Reshaping a nanobody against a bacterial restriction endonuclease

Our target is a bacterial restriction endonuclease: MEHKFQAYLHENYSYVEGSSAKGIDFPELLVDMKVTSIRQPQSSCPFKSARQKIFGLGYSLLVFVYDKTDDEKSHTGQLNIVHTIFVNSERTADFQTTSGIVKIIENEGNKDDLLAFFSERMLPVDEIEANRIADELLKEIPEIGYLTISNALQWRLQYRRVIEKADEVSGIIRVR

Our starting nanobody, numbered straight along its chain, is: EVQLVESGGGLVQAGGSLRLSCVASGITISDLGMAWYRQPPGNERDWVATIDKDELYYADSVKGRFTVSRDNAKNTLYLQMNSLEPEDTATYYCWDSDDDIWGQGTLVTVSS

Predicted starting complex, target first:
Amino acid sequence: MEHKFQAYLHENYSYVEGSSAKGIDFPELLVDMKVTSIRQPQSSCPFKSARQKIFGLGYSLLVFVYDKTDDEKSHTGQLNIVHTIFVNSERTADFQTTSGIVKIIENEGNKDDLLAFFSERMLPVDEIEANRIADELLKEIPEIGYLTISNALQWRLQYRRVIEKADEVSGIIRVR
Amino acid sequence: EVQLVESGGGLVQAGGSLRLSCVASGITISDLGMAWYRQPPGNERDWVATIDKDELYYADSVKGRFTVSRDNAKNTLYLQMNSLEPEDTATYYCWDSDDDIWGQGTLVTVSS
Repeated sequence: MEHKFQAYLHENYSYVEGSSAKGIDFPELLVDMKVTSIRQPQSSCPFKSARQKIFGLGYSLLVFVYDKTDDEKSHTGQLNIVHTIFVNSERTADFQTTSGIVKIIENEGNKDDLLAFFSERMLPVDEIEANRIADELLKEIPEIGYLTISNALQWRLQYRRVIEKADEVSGIIRVR
Repeated sequence: EVQLVESGGGLVQAGGSLRLSCVASGITISDLGMAWYRQPPGNERDWVATIDKDELYYADSVKGRFTVSRDNAKNTLYLQMNSLEPEDTATYYCWDSDDDIWGQGTLVTVSS
């Protein structure tokens, strides 16, 4: 289904596309392809877990961002790819959550500080899992993620920051 | 401490107009990505409009009727809503997408 959907998009929309998107999907990599509008660059996340906000999705993303223009003279829509961004799996965590954790740890915060932060961010964890995650974070600080995964938006993945930070942050690559 | 406070909601008849305000404190909004969302009763928050630097984007359902703008001197985001319809009834929220910060919302009720 997904491959047919991608082929359908290529057949029914005109756009300028470089060869870069073609060469990224290696068999050894877990990469999910996402197509989204520049107007609201987002996609669904099927799972809602504290570990996803802290550690990432567990796979990398290839995000195609389009701008749809209508040609009123021809009554056709044109789909123009304006960004293609590769996001390494370690960068798929939530920015505010990971930044807050890193700040706590770098300021020599303890486990209770982490647990309070999890509660403040309303992470969906019970006490047992929260303690387990906090212990893991004290052993190894997480990478800062660059998605936004807002509770208020049903955890839909927001891509605006990765679009802005492409080629400026390790693991976030502008393919086009 | 960063806060966003919406105001300007109320009861309006169909075809009417309202202007919503979102006043920011603790942060300067002039160069931030900012958006308006709305939550109809019993539903999820729906995207309405975005302002990001000089880029303006609108949901299809409001395009041509709503205008998002900001006044940097007042550190305020606006949503001008014209030709209101009963389907526009919702709580309206402003969102600082850079920081994932929301206001408390302002209720707009459009009566037929």

Every structure and every effect on binding here is a computed prediction, and nothing has been measured.

We begin with three substitutions in the binder. Following G33D, Y58Q and W95T, the complex is predicted to be far less stable. In the starting design, G33 has no steady contact, Y58 makes a backbone hydrogen bond to target R39, and W95 rests against target L153 and Q158. The variant cannot be placed reliably, so we cannot apportion blame. The starting design remains the parent sequence, the one we build on.

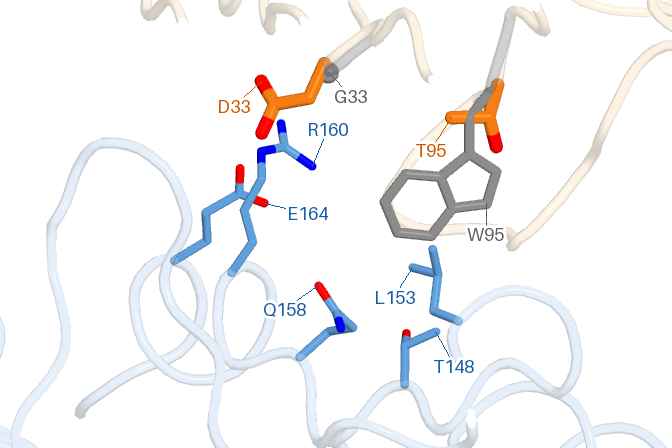
G33D and W95T overlaid on the earlier pose near target L153, Q158 and R160, with old side chains gray, new ones orange and target residues blue. In every panel, a dashed line is a polar contact in that particular model; some don't hold up in repeat predictions, and the text doesn't count them.

Once L32D is made, the binder is expected to grip the target more loosely than the parent sequence does. Neither side chain at this CDR1 position makes steady contact. Binder K63 now sits near the similarly charged target R39, but the contacts offer no clear explanation. We keep leucine.

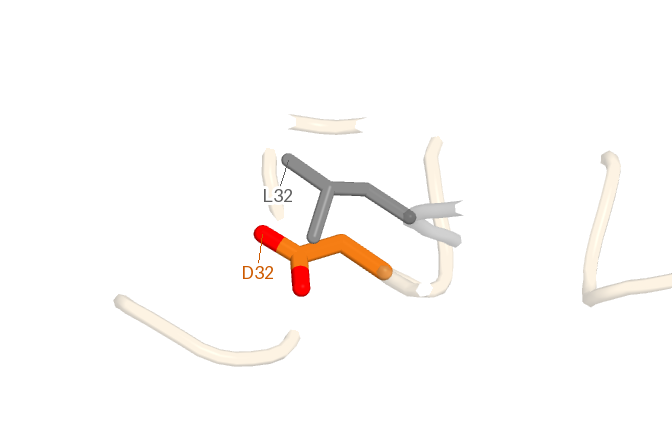
L32D, with no target residue close enough to draw.

In round three, the complex formed with the binder bearing L32H and S97Q is likely tighter than with the parent sequence. Position 32 still has no steady partner. In CDR3, serine only grazed the target, whereas the longer glutamine lies against target R160 and hydrogen-bonds to it. That may explain the gain, though the substitutions are not tested separately. Both go forward.

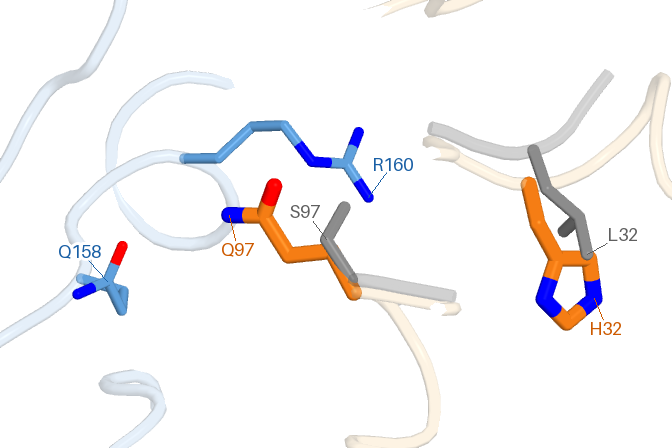
S97Q and L32H, with target Q158 and R160.

Now a change is made in CDR1: G33W. The predicted outcome for binding is an improvement. Where glycine offered no side chain, tryptophan settles against target R160, R161 and E164. Its broad ring probably suits the flat ends and long stems of those helical arginines. Although binder D100 loses a contact with target Q96, W33 joins the parent sequence.

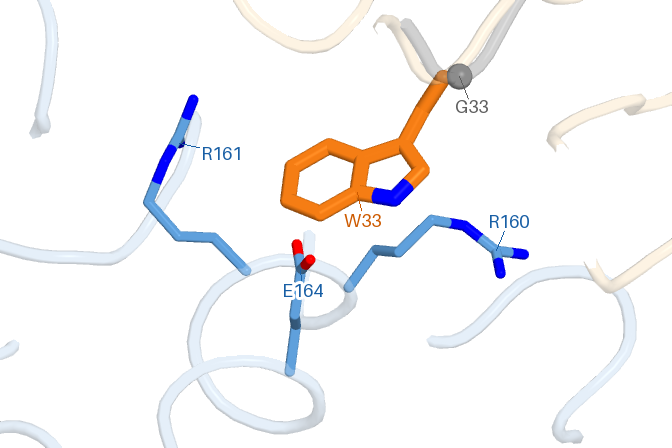
G33W, with target R160, R161 and E164.

The next variant is Y57L, and its modelled affinity decreases. This CDR2 tyrosine covers both I38 and R39 in a target loop, while leucine reaches only R39. The ring seems to be what spans the pair, and we keep it.

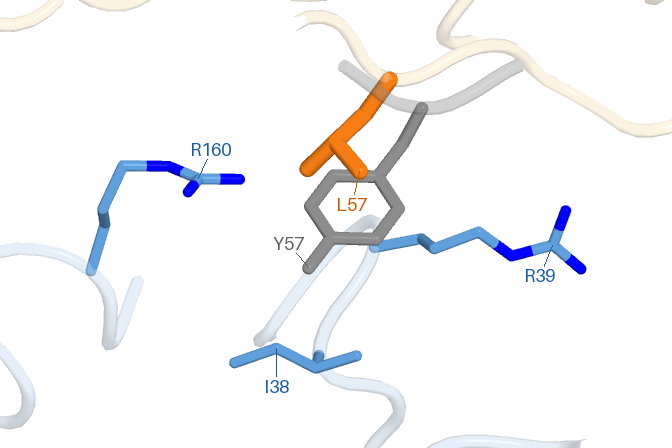
Y57L, with target I38, R39 and R160.

Following D100L, the complex is computed to be far less stable. In the parent sequence, this CDR3 aspartate forms a salt bridge with target R121, sits against T148 and S150, and hydrogen-bonds to S150. Leucine can make neither polar interaction, which may be why no reliable pose emerges. Aspartate stays.

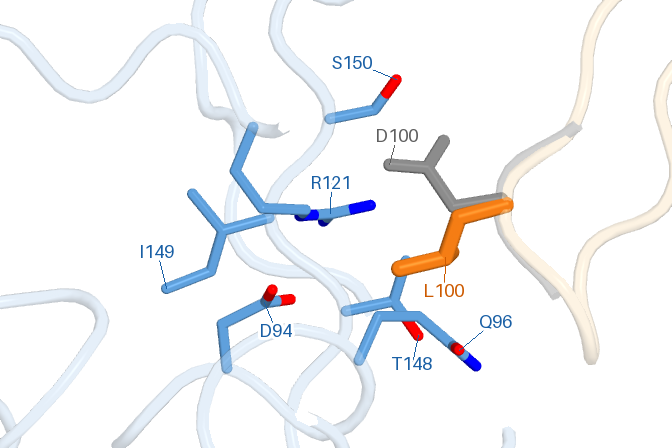
D100L overlaid on the earlier pose, with target R121, T148 and S150.

Once H32Y, Q97D and D99E are made, the binder is predicted to hold the target far more loosely. Position 97 trades its packing against target R160 for backbone hydrogen bonds to Q96 and R161, while contacts at binder positions 32 and 99 hardly change. In the framework, Y37 loses its hydrogen bond to target Q40, and W102 its bond to target S150. These losses may outweigh the gains, and we discard all three substitutions.

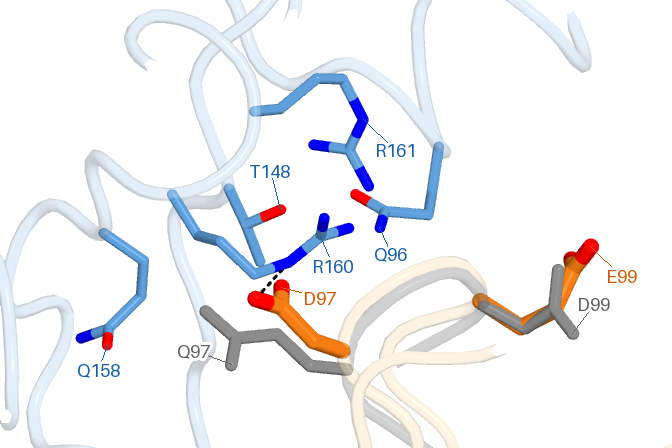
Q97D and D99E, with target Q96, R160 and R161.

In round eight, the complex carrying Y57E is likely far looser than with the parent sequence. You might expect glutamate to pair with target R39. Instead, the tyrosine's contacts with I38 and R39 vanish, no steady contact replaces them, and the binder sits differently. We leave this variant behind.

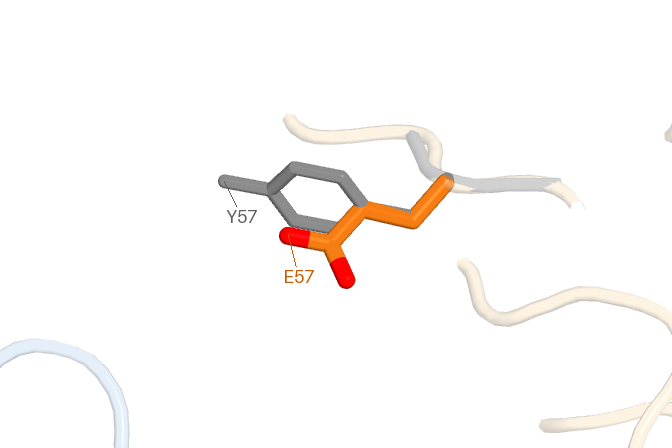
Y57E, with the old binder overlaid on the new pose and no target residue close enough to draw.

Two changes are made together: Y58W and D100T. The predicted outcome is a large decline. W58 only brushes target R39, giving up the backbone hydrogen bond, and T100 loses both the salt bridge to target R121 and the hydrogen bond to S150. Binder Y57 also slips off target I38, and Q97 off target R160. Losing the aspartate is a plausible cause, given D100L, but either substitution could contribute. Neither is kept.

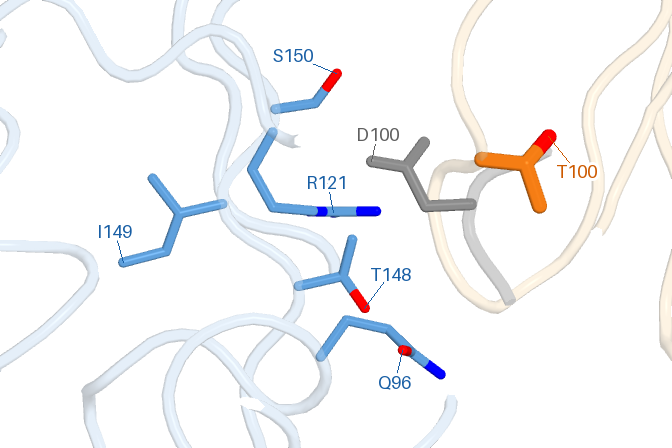
D100T, with target R121, T148 and S150.

The variant in round ten carries Y58Q and W95Q, and its computed affinity falls sharply. Q58 preserves the backbone bond to target R39. W95, however, lay against target T148, L153 and Q158, and glutamine merely skims Q158. Binder W33 and Y37 lose contacts too, suggesting that the large CDR3 ring helps seat other residues, although this round does not isolate it. The parent sequence stands.

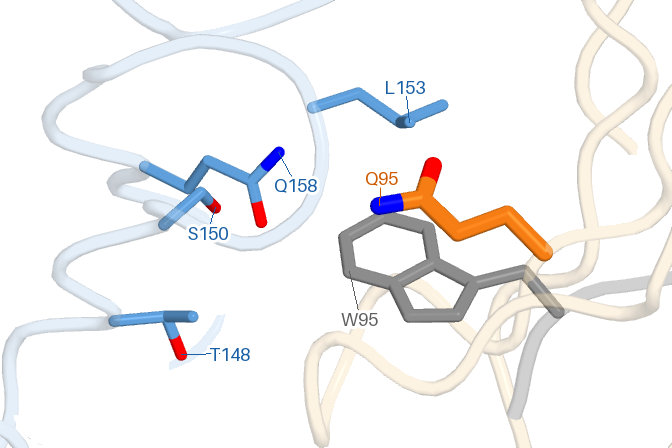
W95Q, with target T148, L153 and Q158.

Following W33E, the modelled complex is far less stable. Glutamate does form a salt bridge with target R160, but it gives up the packing against R161 and E164 and puts a negative charge beside E164. Apparently one salt bridge cannot make up for lost coverage and likely repulsion. We retain tryptophan.

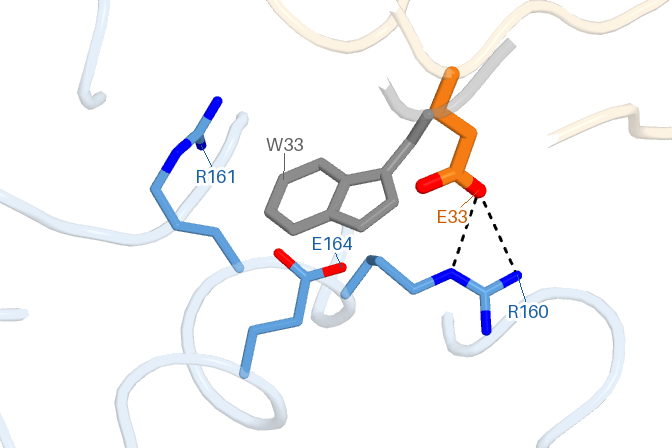
W33E, with target R160, R161 and E164.

Once D98Y is made, the binder is expected to grip about as tightly as the parent sequence does. This CDR3 position hydrogen-bonds to target Q96 and R161 through the backbone, and tyrosine preserves both bonds. With no gain, we do not adopt it.

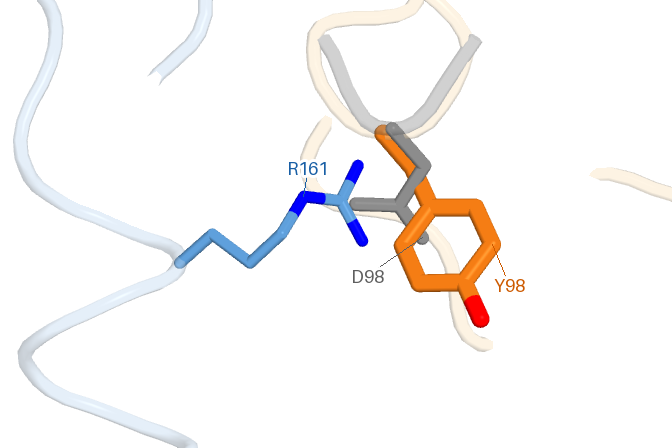
D98Y, with target R161.

The complex formed with the binder bearing Y57N is likely far looser. Like leucine, asparagine keeps contact with target R39 and loses I38. Its greater polarity may explain the steeper drop, since the contacts alone do not. Tyrosine stays.

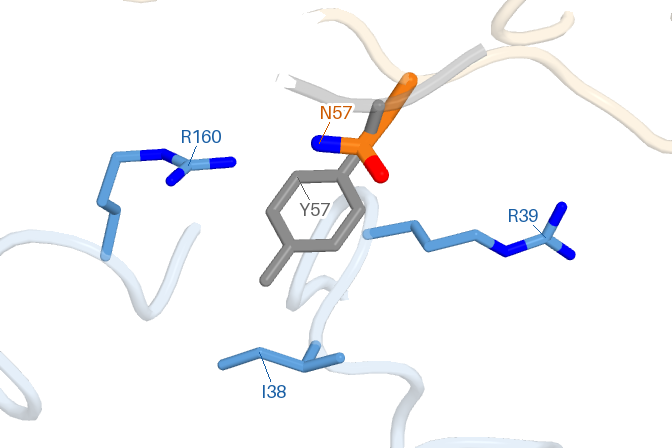
Y57N, with target I38, R39 and R160.

Another change is made in CDR3: D98L. The prediction for binding is essentially no change. The backbone bonds to target Q96 and R161 persist, and with acidic, aromatic and aliphatic residues faring alike, the side chain seems to matter little. The parent sequence is unchanged.

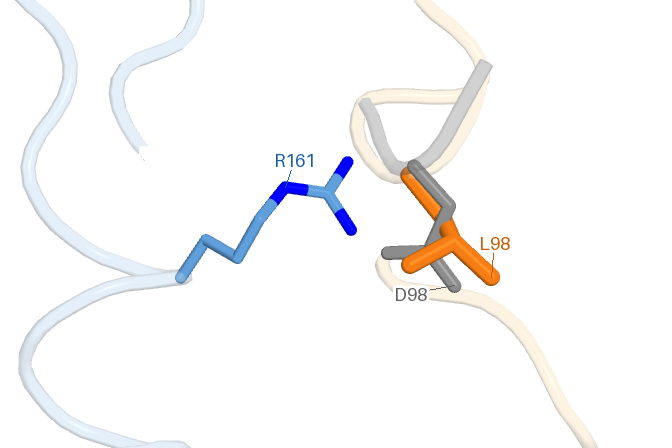
D98L, with target R161.

The next variant combines T50F, Y58I and D98T, and its predicted affinity increases. In CDR2, T50 scarcely reached target R39 and R160, whereas phenylalanine presses against R160. I58 loses the backbone bond to target R39, and T98 keeps those to target Q96 and R161. Another ring against arginine is an attractive explanation, but no variant tests it alone. All three go forward.

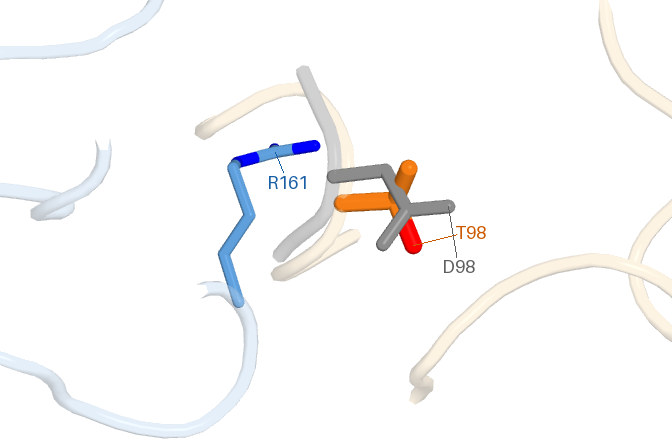
D98T, with target R161.

Following W33V and Y57N, the complex is predicted to be far less stable. The parent sequence uses these rings to cover target R160, R161 and E164 at one patch, and I38 and R39 at another. With smaller side chains at both, the binder finds no dependable pose. Y57N was already damaging alone, so valine's share is unknown. We keep neither.

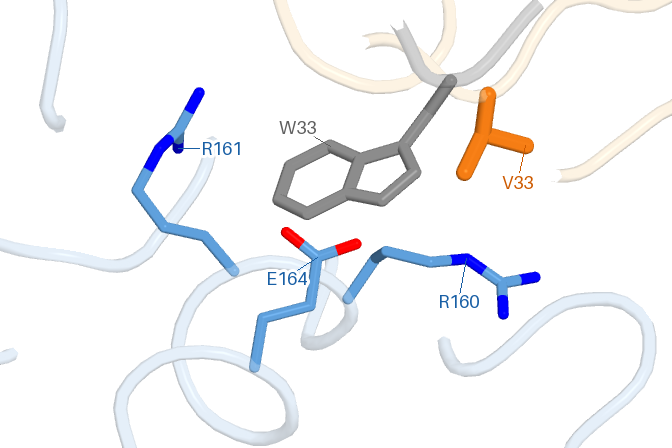
W33V, with target R160, R161 and E164.

Once W33R and F50Y are made, the binder is expected to grip far more loosely. Both original rings lie against target R160. Arginine would bring positive charge toward R160 and R161, and tyrosine's hydroxyl might crowd the site, but the pose is too uncertain to check either idea. Both substitutions are dropped.

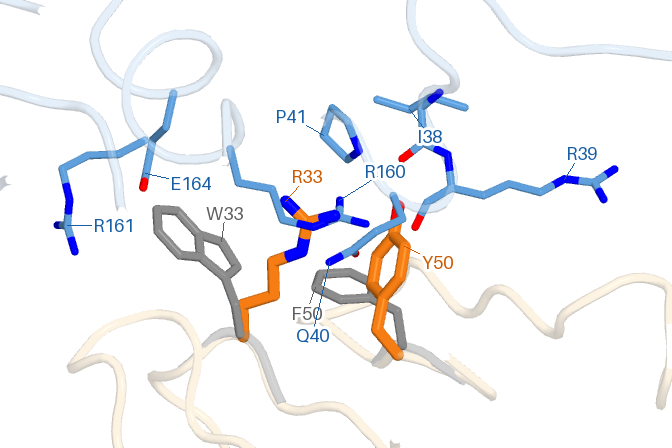
W33R and F50Y overlaid on the earlier pose, with target R39, R160, R161 and E164.

The best design is therefore that of round fifteen, with L32H, G33W, T50F, Y58I, S97Q and D98T. It is predicted to bind far better than the starting nanobody, through a confidently modelled interface.

Here is its sequence: EVQLVESGGGLVQAGGSLRLSCVASGITISDHWMAWYRQPPGNERDWVAFIDKDELYIADSVKGRFTVSRDNAKNTLYLQMNSLEPEDTATYYCWDQTDDIWGQGTLVTVSS

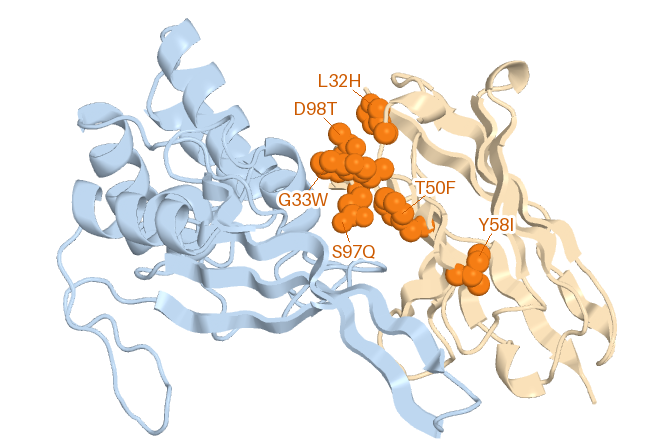
The whole final complex, with the target pale blue, the binder pale orange and side chains that differ from the start as orange spheres.

So what does this target want? The predictions favor aromatic rings against its arginines: binder W33 across target R160, R161 and E164, and binder Y57 across target I38 and R39. Binder F50 and Q97 also meet R160, though each arrived with other substitutions. They favor aspartate at binder position 100, facing target R121 and S150, and probably tryptophan at 95, against target L153 and Q158.

The framework supplies contacts that no substitution tests: binder Y37, W47 and D60 around target R39 and Q40, and binder E44, R45 and W102 along the target loop from S150 to Q154. Binder position 98 works through the backbone and accepts varied side chains.

The predictions disfavor trading the rings at 33 and 57 for smaller or charged residues, removing the acid at 100, and placing aspartate at 32. This surface is rich in arginine, yet every round that adds a negative charge lowers predicted binding, while the improved designs all add uncharged side chains that lie against R160.